# Fitting a helical minibinder to a tail terminator

An arginine projects from a strand of the Alloscardovia tail terminator, placing a positive charge near a histidine, a valine and several serine-bearing loops. This patch is the target of a 69-residue minibinder with two helices.

Target sequence: MQSLTRPQDAEWLLAQEITRLAHVDASANQSTNISGKKPYVWVFQTGCTPVTSVSWQHDFSIDIWAGKDDDYSQVTDVARTIAGYLASLSLQSGEYAWHAPDVMNMYPNPDPQRPHVPRVTLTYSVQLRGESIDF

Starting binder: GPLTAEQRLKAIVLRILRDEEAMYQAAIAQLGDSPEGRRRREAKRRNHEAFVAETEAIFLRKLAEIRAQ

Here is the predicted structure of the unmutated complex.
């Protein structure tokens, strides 16, 4: 037996933290109604690996839509705010054992399915203590 | 020779508690002394203590199962 923990549902938990900290609609499930009239955030986990006997590294792609046409001012402002909270997540959240946050990239990423709604993508990694399992 | 079931259990639990303590100490070391920092330090302490207590409870249950064999 090599570990007494399983990874938590970090995709859902991170969406909850973004919602709480940045006051935006963030979800692990992509909405079918993304208009840009209000900011919307989609959190998608791209990796999950054990780091220690108690910690797991979770990697994410985080898409942010806001605004209209080629005006990236709103989506960029929202993305900068989210990036700041995510870079300090271990300091901003006391209820979960988040640690070692790493905002790896933030870049404009136009959505071909919604060409008139600006989108910015964050790539992010963070570690989270797993949940105890029975061994 | 190979470790006994009890020796393996103790080694696993000690590693878990060591790794948890290291993570906890690193997390609280980053917090300042502001009212918000103190509040967050307290929340992390409660979270840490709950995980340690759960780990110890699992250890005692598993140990009793091994000794009953």
């Amino acid at each position: 037996m090599q570990s007494l923990t399983r990874p938590q549902d970090a995709e859902w938990l991170l969406a909850q933290e973004i919602t709480r900290l940045a006051h935006v609609d963030a979800s692990a499930n992509q909405s079918t109604n993304i208009s840009g009239k209000k900011p919307y955030v989609w959190v998608f986990q791209t990796g999950c690996t054990p780091v220690t006997s108690v910690s797991w590294q979770h990697d994410f792609s985080i898409d942010i839509w806001a605004g209209k046409d080629d005006d990236y001012s709103q989506v960029t402002d929202v993305a900068r705010t989210i990036a700041g909270y995510l870079a300090s997540l271990s300091l901003q959240s006391g209820e979960y054992a988040w640690h070692a946050p790493d905002v790896m990239n933030m870049y404009p990423n136009p959505d071909p399915q919604r060409p008139h709604v600006p989108r910015v993508t964050l790539t992010y990694s963070v570690q989270l203590r797993g949940e105890s399992i029975d061994f | 020779g190979p470790l006994t079931a009890e020796q393996r259990l103790k080694a696993i639990v000690l590693r878990i508690l060591r790794d948890e303590e290291a993570m906890y100490q690193a997390a609280i070391a980053q917090l300042g002394d502001s009212p918000e920092g103190r509040r967050r330090r307290e929340a992390k302490r409660r979270n840490h203590e709950a995980f340690v207590a759960e780990t110890e409870a699992i250890f005692l249950r598993k140990l009793a199962e091994i000794r009953a064999q």

Every structure and outcome here is computed, and none comes from a binding experiment. Each step makes substitutions in the best design so far, and only a superior result is carried forward.

## Around the central arginine

Binder Glu20 forms a salt bridge with that arginine, Arg129, while binder Lys44 hydrogen-bonds to the target backbone at Ser90 and Ser93. What happens with E20Q and K44L? The variant is inferior by the score, and no reliable binding arrangement emerges. Losing either the charge pair or the lysine's hydrogen bonds could be responsible.

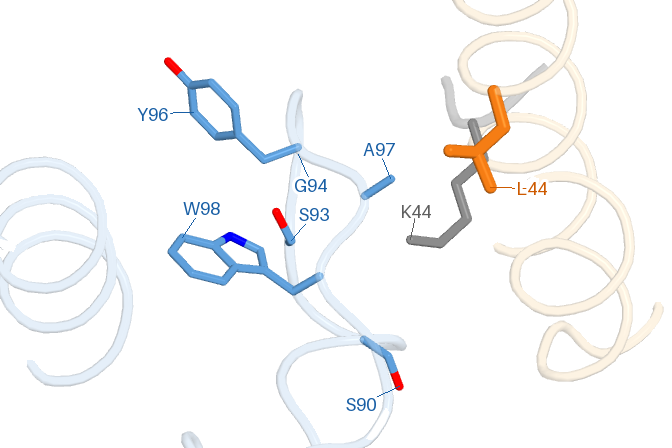
K44L beside target Ser90, Ser93 and Ala97, with the old side chain gray, the new one orange and target residues blue. Throughout, dashed lines are the polar contacts of just the one model drawn; a bond that most other predictions lack is treated as absent in the text.

Binder Arg15 grazes target Ser53, Ile16 rests on target Leu4 and Val54, Met23 covers target Ala97, His99 and Arg129, and Ala26 has no steady partner. How do R15K, I16V, M23W and A26Q fare? This design is superior by the score, so all four stay. Trp23 keeps the methionine's partners and adds target Ser55, Gln127 and Leu128. Gln26 reaches target His99, Lys15 meets target Met1, and Val16 preserves the isoleucine's contacts. The broad indole probably covers this surface better, though its share of the gain is not isolated.

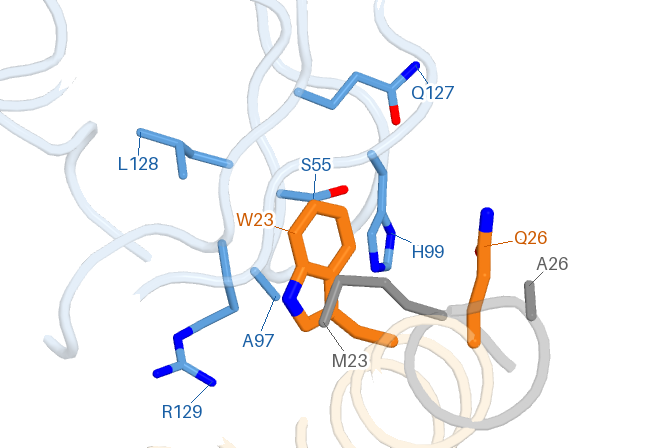
M23W and A26Q among target Ser55, Ala97, His99, Gln127, Leu128 and Arg129.

With Val16 on target Leu4 and Val54, and Trp23 spanning target His99 and Gln127, what do V16I and W23Y bring? By the score, the result is inferior. Ile16 adds target Phe135, while Tyr23 hydrogen-bonds to the target backbone at Ala97 and Arg129 but loses Gln127. The larger ring's coverage may be worth more than those bonds.

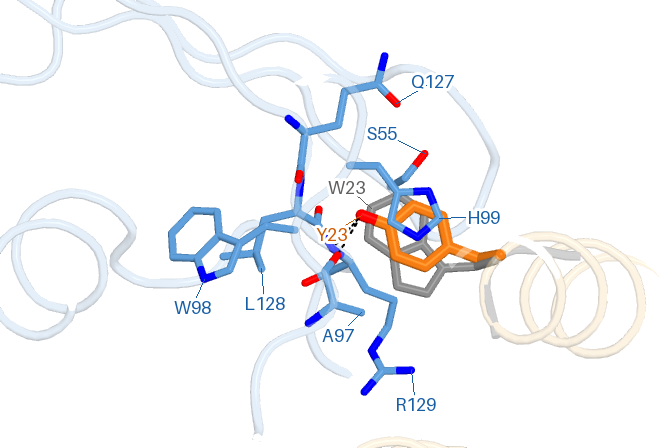
W23Y beside target Ala97, His99, Gln127 and Arg129.

Binder Glu20 and Trp23 both engage target Arg129, Glu54 leans on target Ser132, and Isl58's neighbour is target Phe135. What follows from E20R, W23Y, E54D and I58T? The variant is far inferior by the score and cannot be placed with confidence. Arg20 would face a like charge where there was a salt bridge, a plausible cause among the four changes.

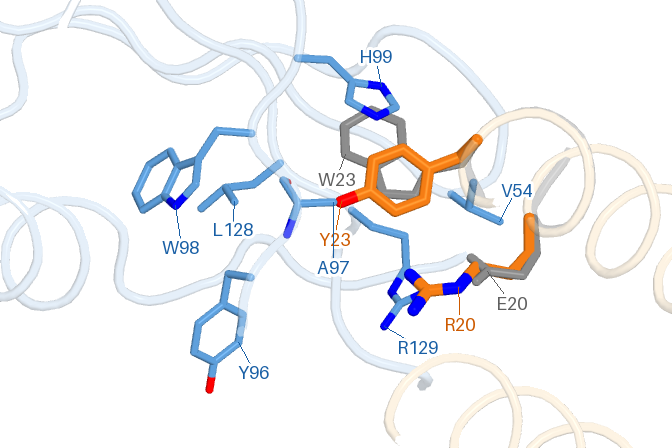
W23Y and E20R near target His99 and Arg129, with the variant laid onto the earlier design's pose.

Binder Phe51 touches target Thr5, Val54, Arg129 and Ser132, sharing the arginine with Trp23 and the serine with Glu54. What about W23I, F51D and E54Y? This step proves inferior by the score, and the binder sits differently. Asp51 forms a salt bridge with target Arg129 and Tyr54 lies against it, but Ile23 trades all the tryptophan's partners for target Met1. The new contacts apparently fail to repay that loss.

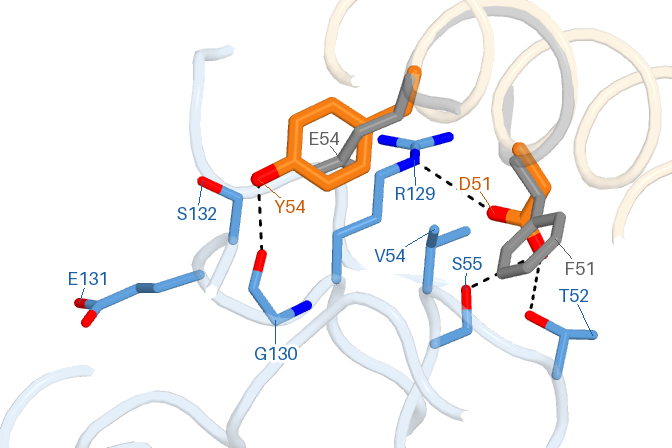
F51D and E54Y near target Thr52, Val54, Ser55 and Arg129, with the old binder laid onto the new pose.

## The target's stretch from Ser90 to His99

Binder Gln30 contacts target Ser90 and Leu91, while Lys44 hydrogen-bonds to target Ser93 and Gly94 and touches Ala97. Where do Q30E and K44Y lead? The pair is superior by the score and is kept. Glu30 stays on target Leu91. Tyr44 lies against target Tyr96 and Ala97, hydrogen-bonding to Ser93 and the Tyr96 backbone. Tyrosine may suit this loop by offering both a ring and a polar tip, whereas the earlier leucine offers only hydrocarbon.

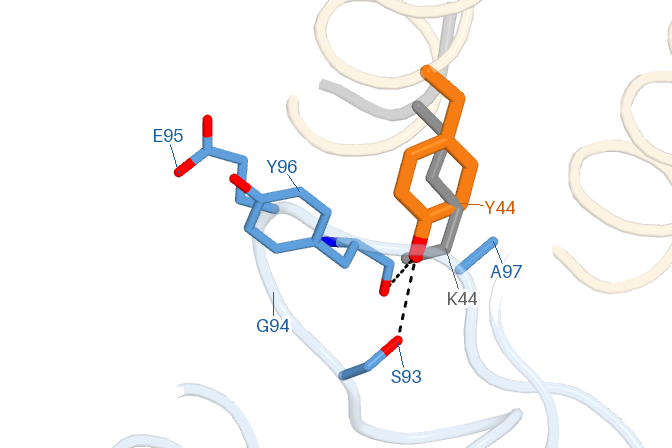
K44Y beside target Ser93, Tyr96 and Ala97.

Binder Trp23 covers the patch around target Gln127, Glu30 touches target Leu91, Arg61 pairs with target Asp134, and Glu56 has no lasting contact. What comes of W23G, E30G, E56K and R61E? The design is far inferior by the score, with no dependable placement. Glycines remove packing surface and tend to loosen helices, and Glu61 would face another acid, so several causes are plausible.

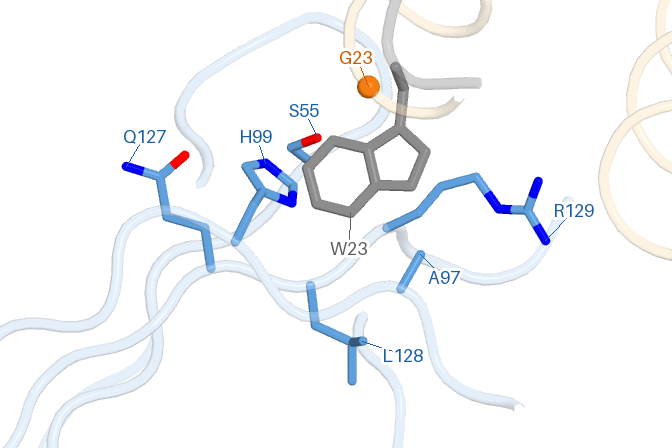
W23G among target Ser55, His99, Gln127, Leu128 and Arg129.

Binder Ala27 only brushes target Ala97 and His99, Arg40 bonds to the target backbone from Leu91 to Ser93, and Phe51 still lies on target Val54 and Arg129. How does the design respond to A27L, R40K and F51A? It is superior by the score and becomes the best design so far. Leu27 rests on target Ala97, Lys40 bonds to the target backbone at Ser90 and Gln92, and binder Arg39 gains a bond to the backbone of target Gly94. Ala51 hardly reaches the target, and Tyr44 loses its backbone bond. A better fit along this stretch may outweigh those losses.

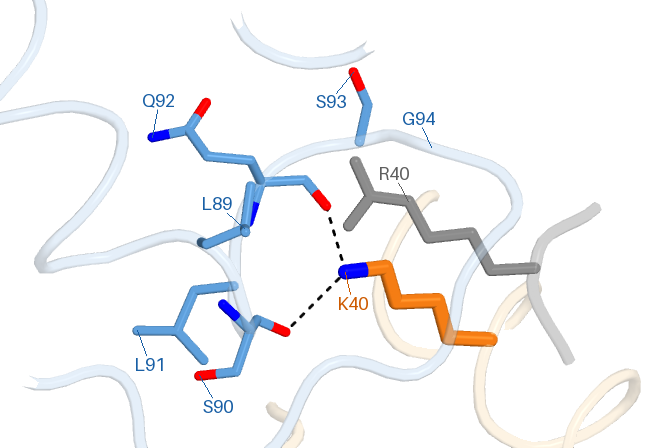
R40K beside target Ser90, Leu91, Gln92 and Ser93.

Binder Leu27 now sits on target Ala97, while Lys10 has no steady partner. What do K10R and L27R do? By the score, the variant is far inferior. Arg10 remains out of contact. Arg27 keeps target Ala97 and hydrogen-bonds to target His99, but binder Gln26 loses that histidine, and Glu30 and Arg39 lose their hydrogen bonds. The long, charged side chain probably unsettles its neighbours.

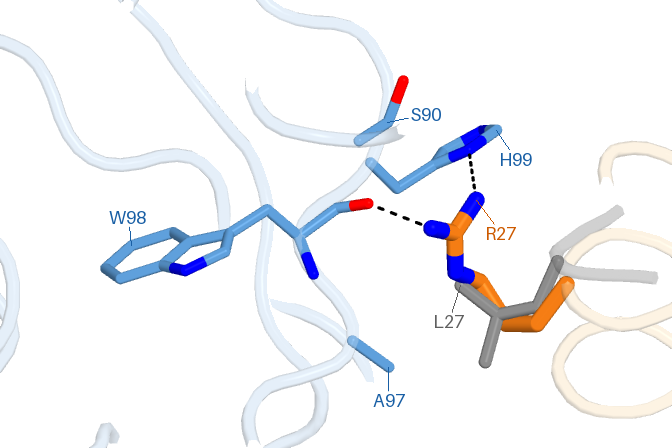
L27R beside target Ser90, Ala97 and His99.

Those hydrogen bonds join binder Glu30 to target Ser90, and binder Arg39 to the backbone of target Gly94. What is the effect of E30L and R39S? The outcome is inferior by the score. Leu30 only skims target Ser90 and Leu91, and Ser39 makes no steady contact. This edge seems to prefer polar groups with enough reach.

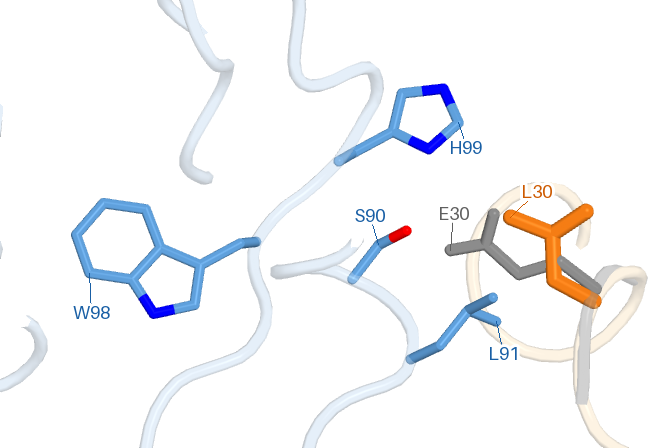
E30L beside target Ser90 and Leu91.

## The target's Ser53 loop, its tail and the far rim

Binder Asp19 nestles against target Thr52 and Val54, hydrogen-bonding to both the side chain and backbone of Ser53. Leu27, Glu54 and Ile58 meet target Ala97, Ser132 and Phe135, respectively. How do D19T, L27V, E54D and I58E turn out? They are far inferior by the score, and the binder's position becomes uncertain. Three shortened side chains may miss their partners, while Glu58 would bring charge to a hydrophobic ring.

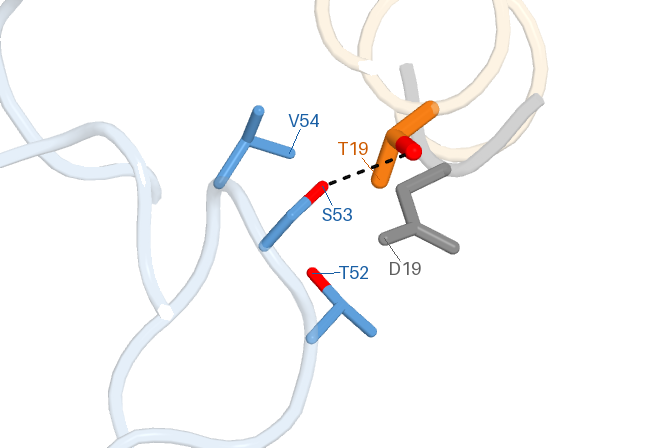
D19T beside target Thr52, Ser53 and Val54.

Binder Val16 touches target Leu4, Glu30 holds target Ser90 and Leu91, Arg61 pairs with target Asp134, and Arg46 has no regular partner. What results from V16E, E30G, R46E and R61E? This combination is far inferior by the score. Glu16 lies against target Leu4 and Val54, Gly30 scarcely meets the target, and the salt bridge to Asp134 disappears. An acid among hydrophobic neighbours likely adds to the cost of the lost contacts.

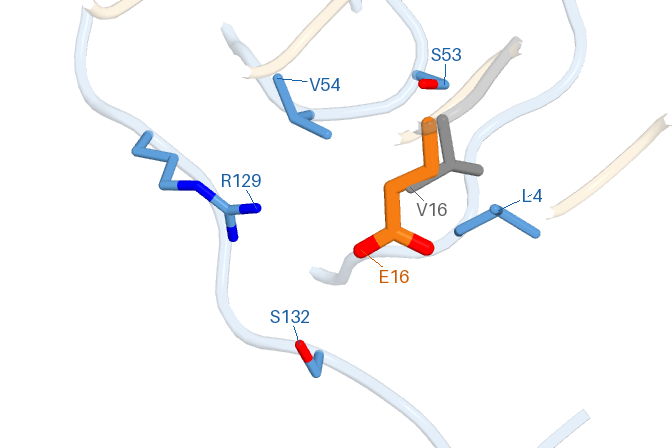
V16E near target Leu4, Ser53 and Val54.

With binder Asp19 bonded to target Ser53, Tyr44 on target Ala97 and Ala51 just reaching target Arg129, what should we expect from D19R, Y44R and A51F? The design comes out far inferior by the score. Phe51 recovers most of its former contacts and Arg44 still touches target Ala97, but Arg19 makes no hydrogen bonds to target Ser53. That loop may need a compact acceptor such as aspartate.

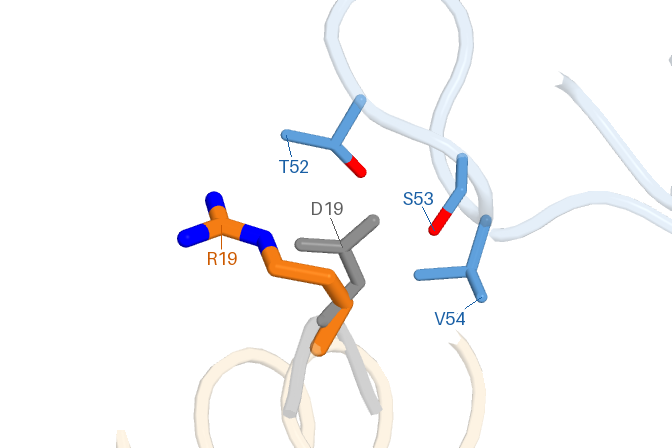
D19R beside target Thr52, Ser53 and Val54.

Binder Glu36 touches target Ser93 and bonds to the Gly94 backbone, while Asp19 holds target Ser53 and Ile58 meets target Phe135. What happens under D19Y, E36L and I58M? The result is far inferior by the score, and the binder shifts. Tyr19 presses against target Leu4, Ser53 and Val54 without hydrogen bonds, Leu36 grazes target Leu91, and Met58 loses contact. Added bulk seems a poor replacement for well-placed polar groups.

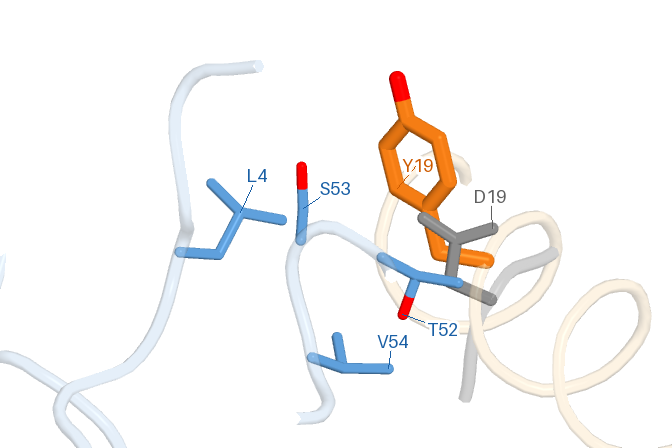
D19Y among target Leu4, Thr52, Ser53 and Val54.

Binder Val16 and Ile58 touch target Leu4 and Phe135, respectively, Trp23 spreads across the target strands, and His48 lacks a steady partner. Where do V16I, W23D, H48Y and I58Q leave the design? It is far inferior by the score. Ile16 adds target Phe135, Gln58 keeps that ring and bonds to its backbone, and Tyr48 stays out of contact. Asp23 only brushes the target, making the lost indole the likeliest cause.

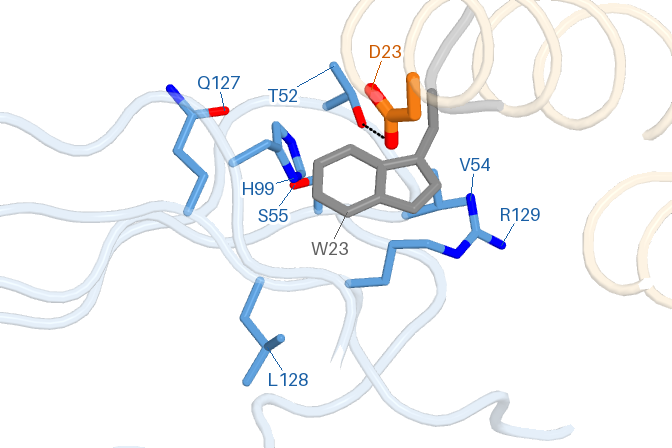
W23D near target Ser55, His99, Gln127 and Arg129.

Binder Lys40 bonds to the target backbone at Ser90 and Gln92, and Ile58 rests on target Phe135. What of K40R and I58V? Though chemically conservative, the pair is far inferior by the score. Val58 still touches the ring. Arg40 bonds instead to the target backbone at Leu91 and Ser93, while binder Glu36 and Arg39 lose contacts nearby. A disturbed loop network may contribute, but the contacts do not fully explain so large a drop.

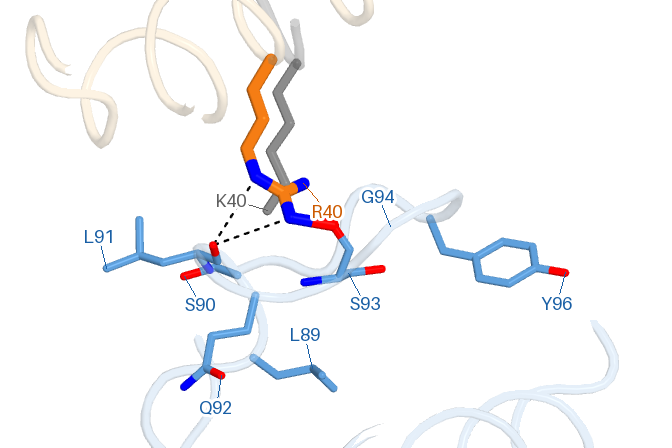
K40R beside target Ser90, Leu91, Gln92, Ser93 and Gly94.

## The whole interface

The best design overall comes from the eighth step and is far superior to the start by the score, with a confidently predicted interface. It carries R15K, I16V, M23W, A26Q, A27L, Q30E, R40K, K44Y and F51A.

Final binder: GPLTAEQRLKAIVLKVLRDEEAWYQQLIAELGDSPEGRRKREAYRRNHEAAVAETEAIFLRKLAEIRAQ

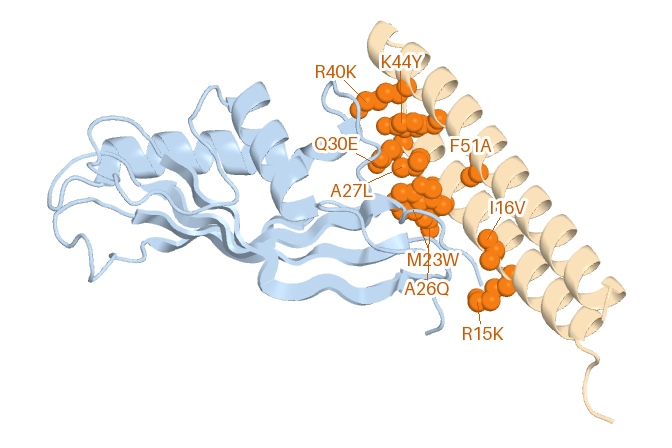
The final complex, with the target pale blue, the binder pale orange and side chains that differ from the start as orange spheres.

What, then, does this target want? Because substitutions always arrive together, each preference is an inference. At the centre, the predictions favor tryptophan at binder position 23, covering target His99 and the neighbouring strands. They also favor aspartate at 19 for target Ser53, glutamate at 20 for target Arg129, and leucine at 27 for target Ala97.

Along the target's stretch from Ser90 to Ala97, they favor long polar binder side chains, namely Glu30, Glu36, Arg39 and Lys40, with Tyr44 alongside. Near the target's chain ends, they favor hydrophobic Val16 and Ile58 against target Leu4 and Phe135, and Arg61 opposite target Asp134. A large ring at binder position 51 appears dispensable.

The predictions weigh against shrinking Trp23, replacing Asp19, reversing the salt-bridge charges, putting glycine in the first helix, or placing charge at binder positions 16, 27 or 58.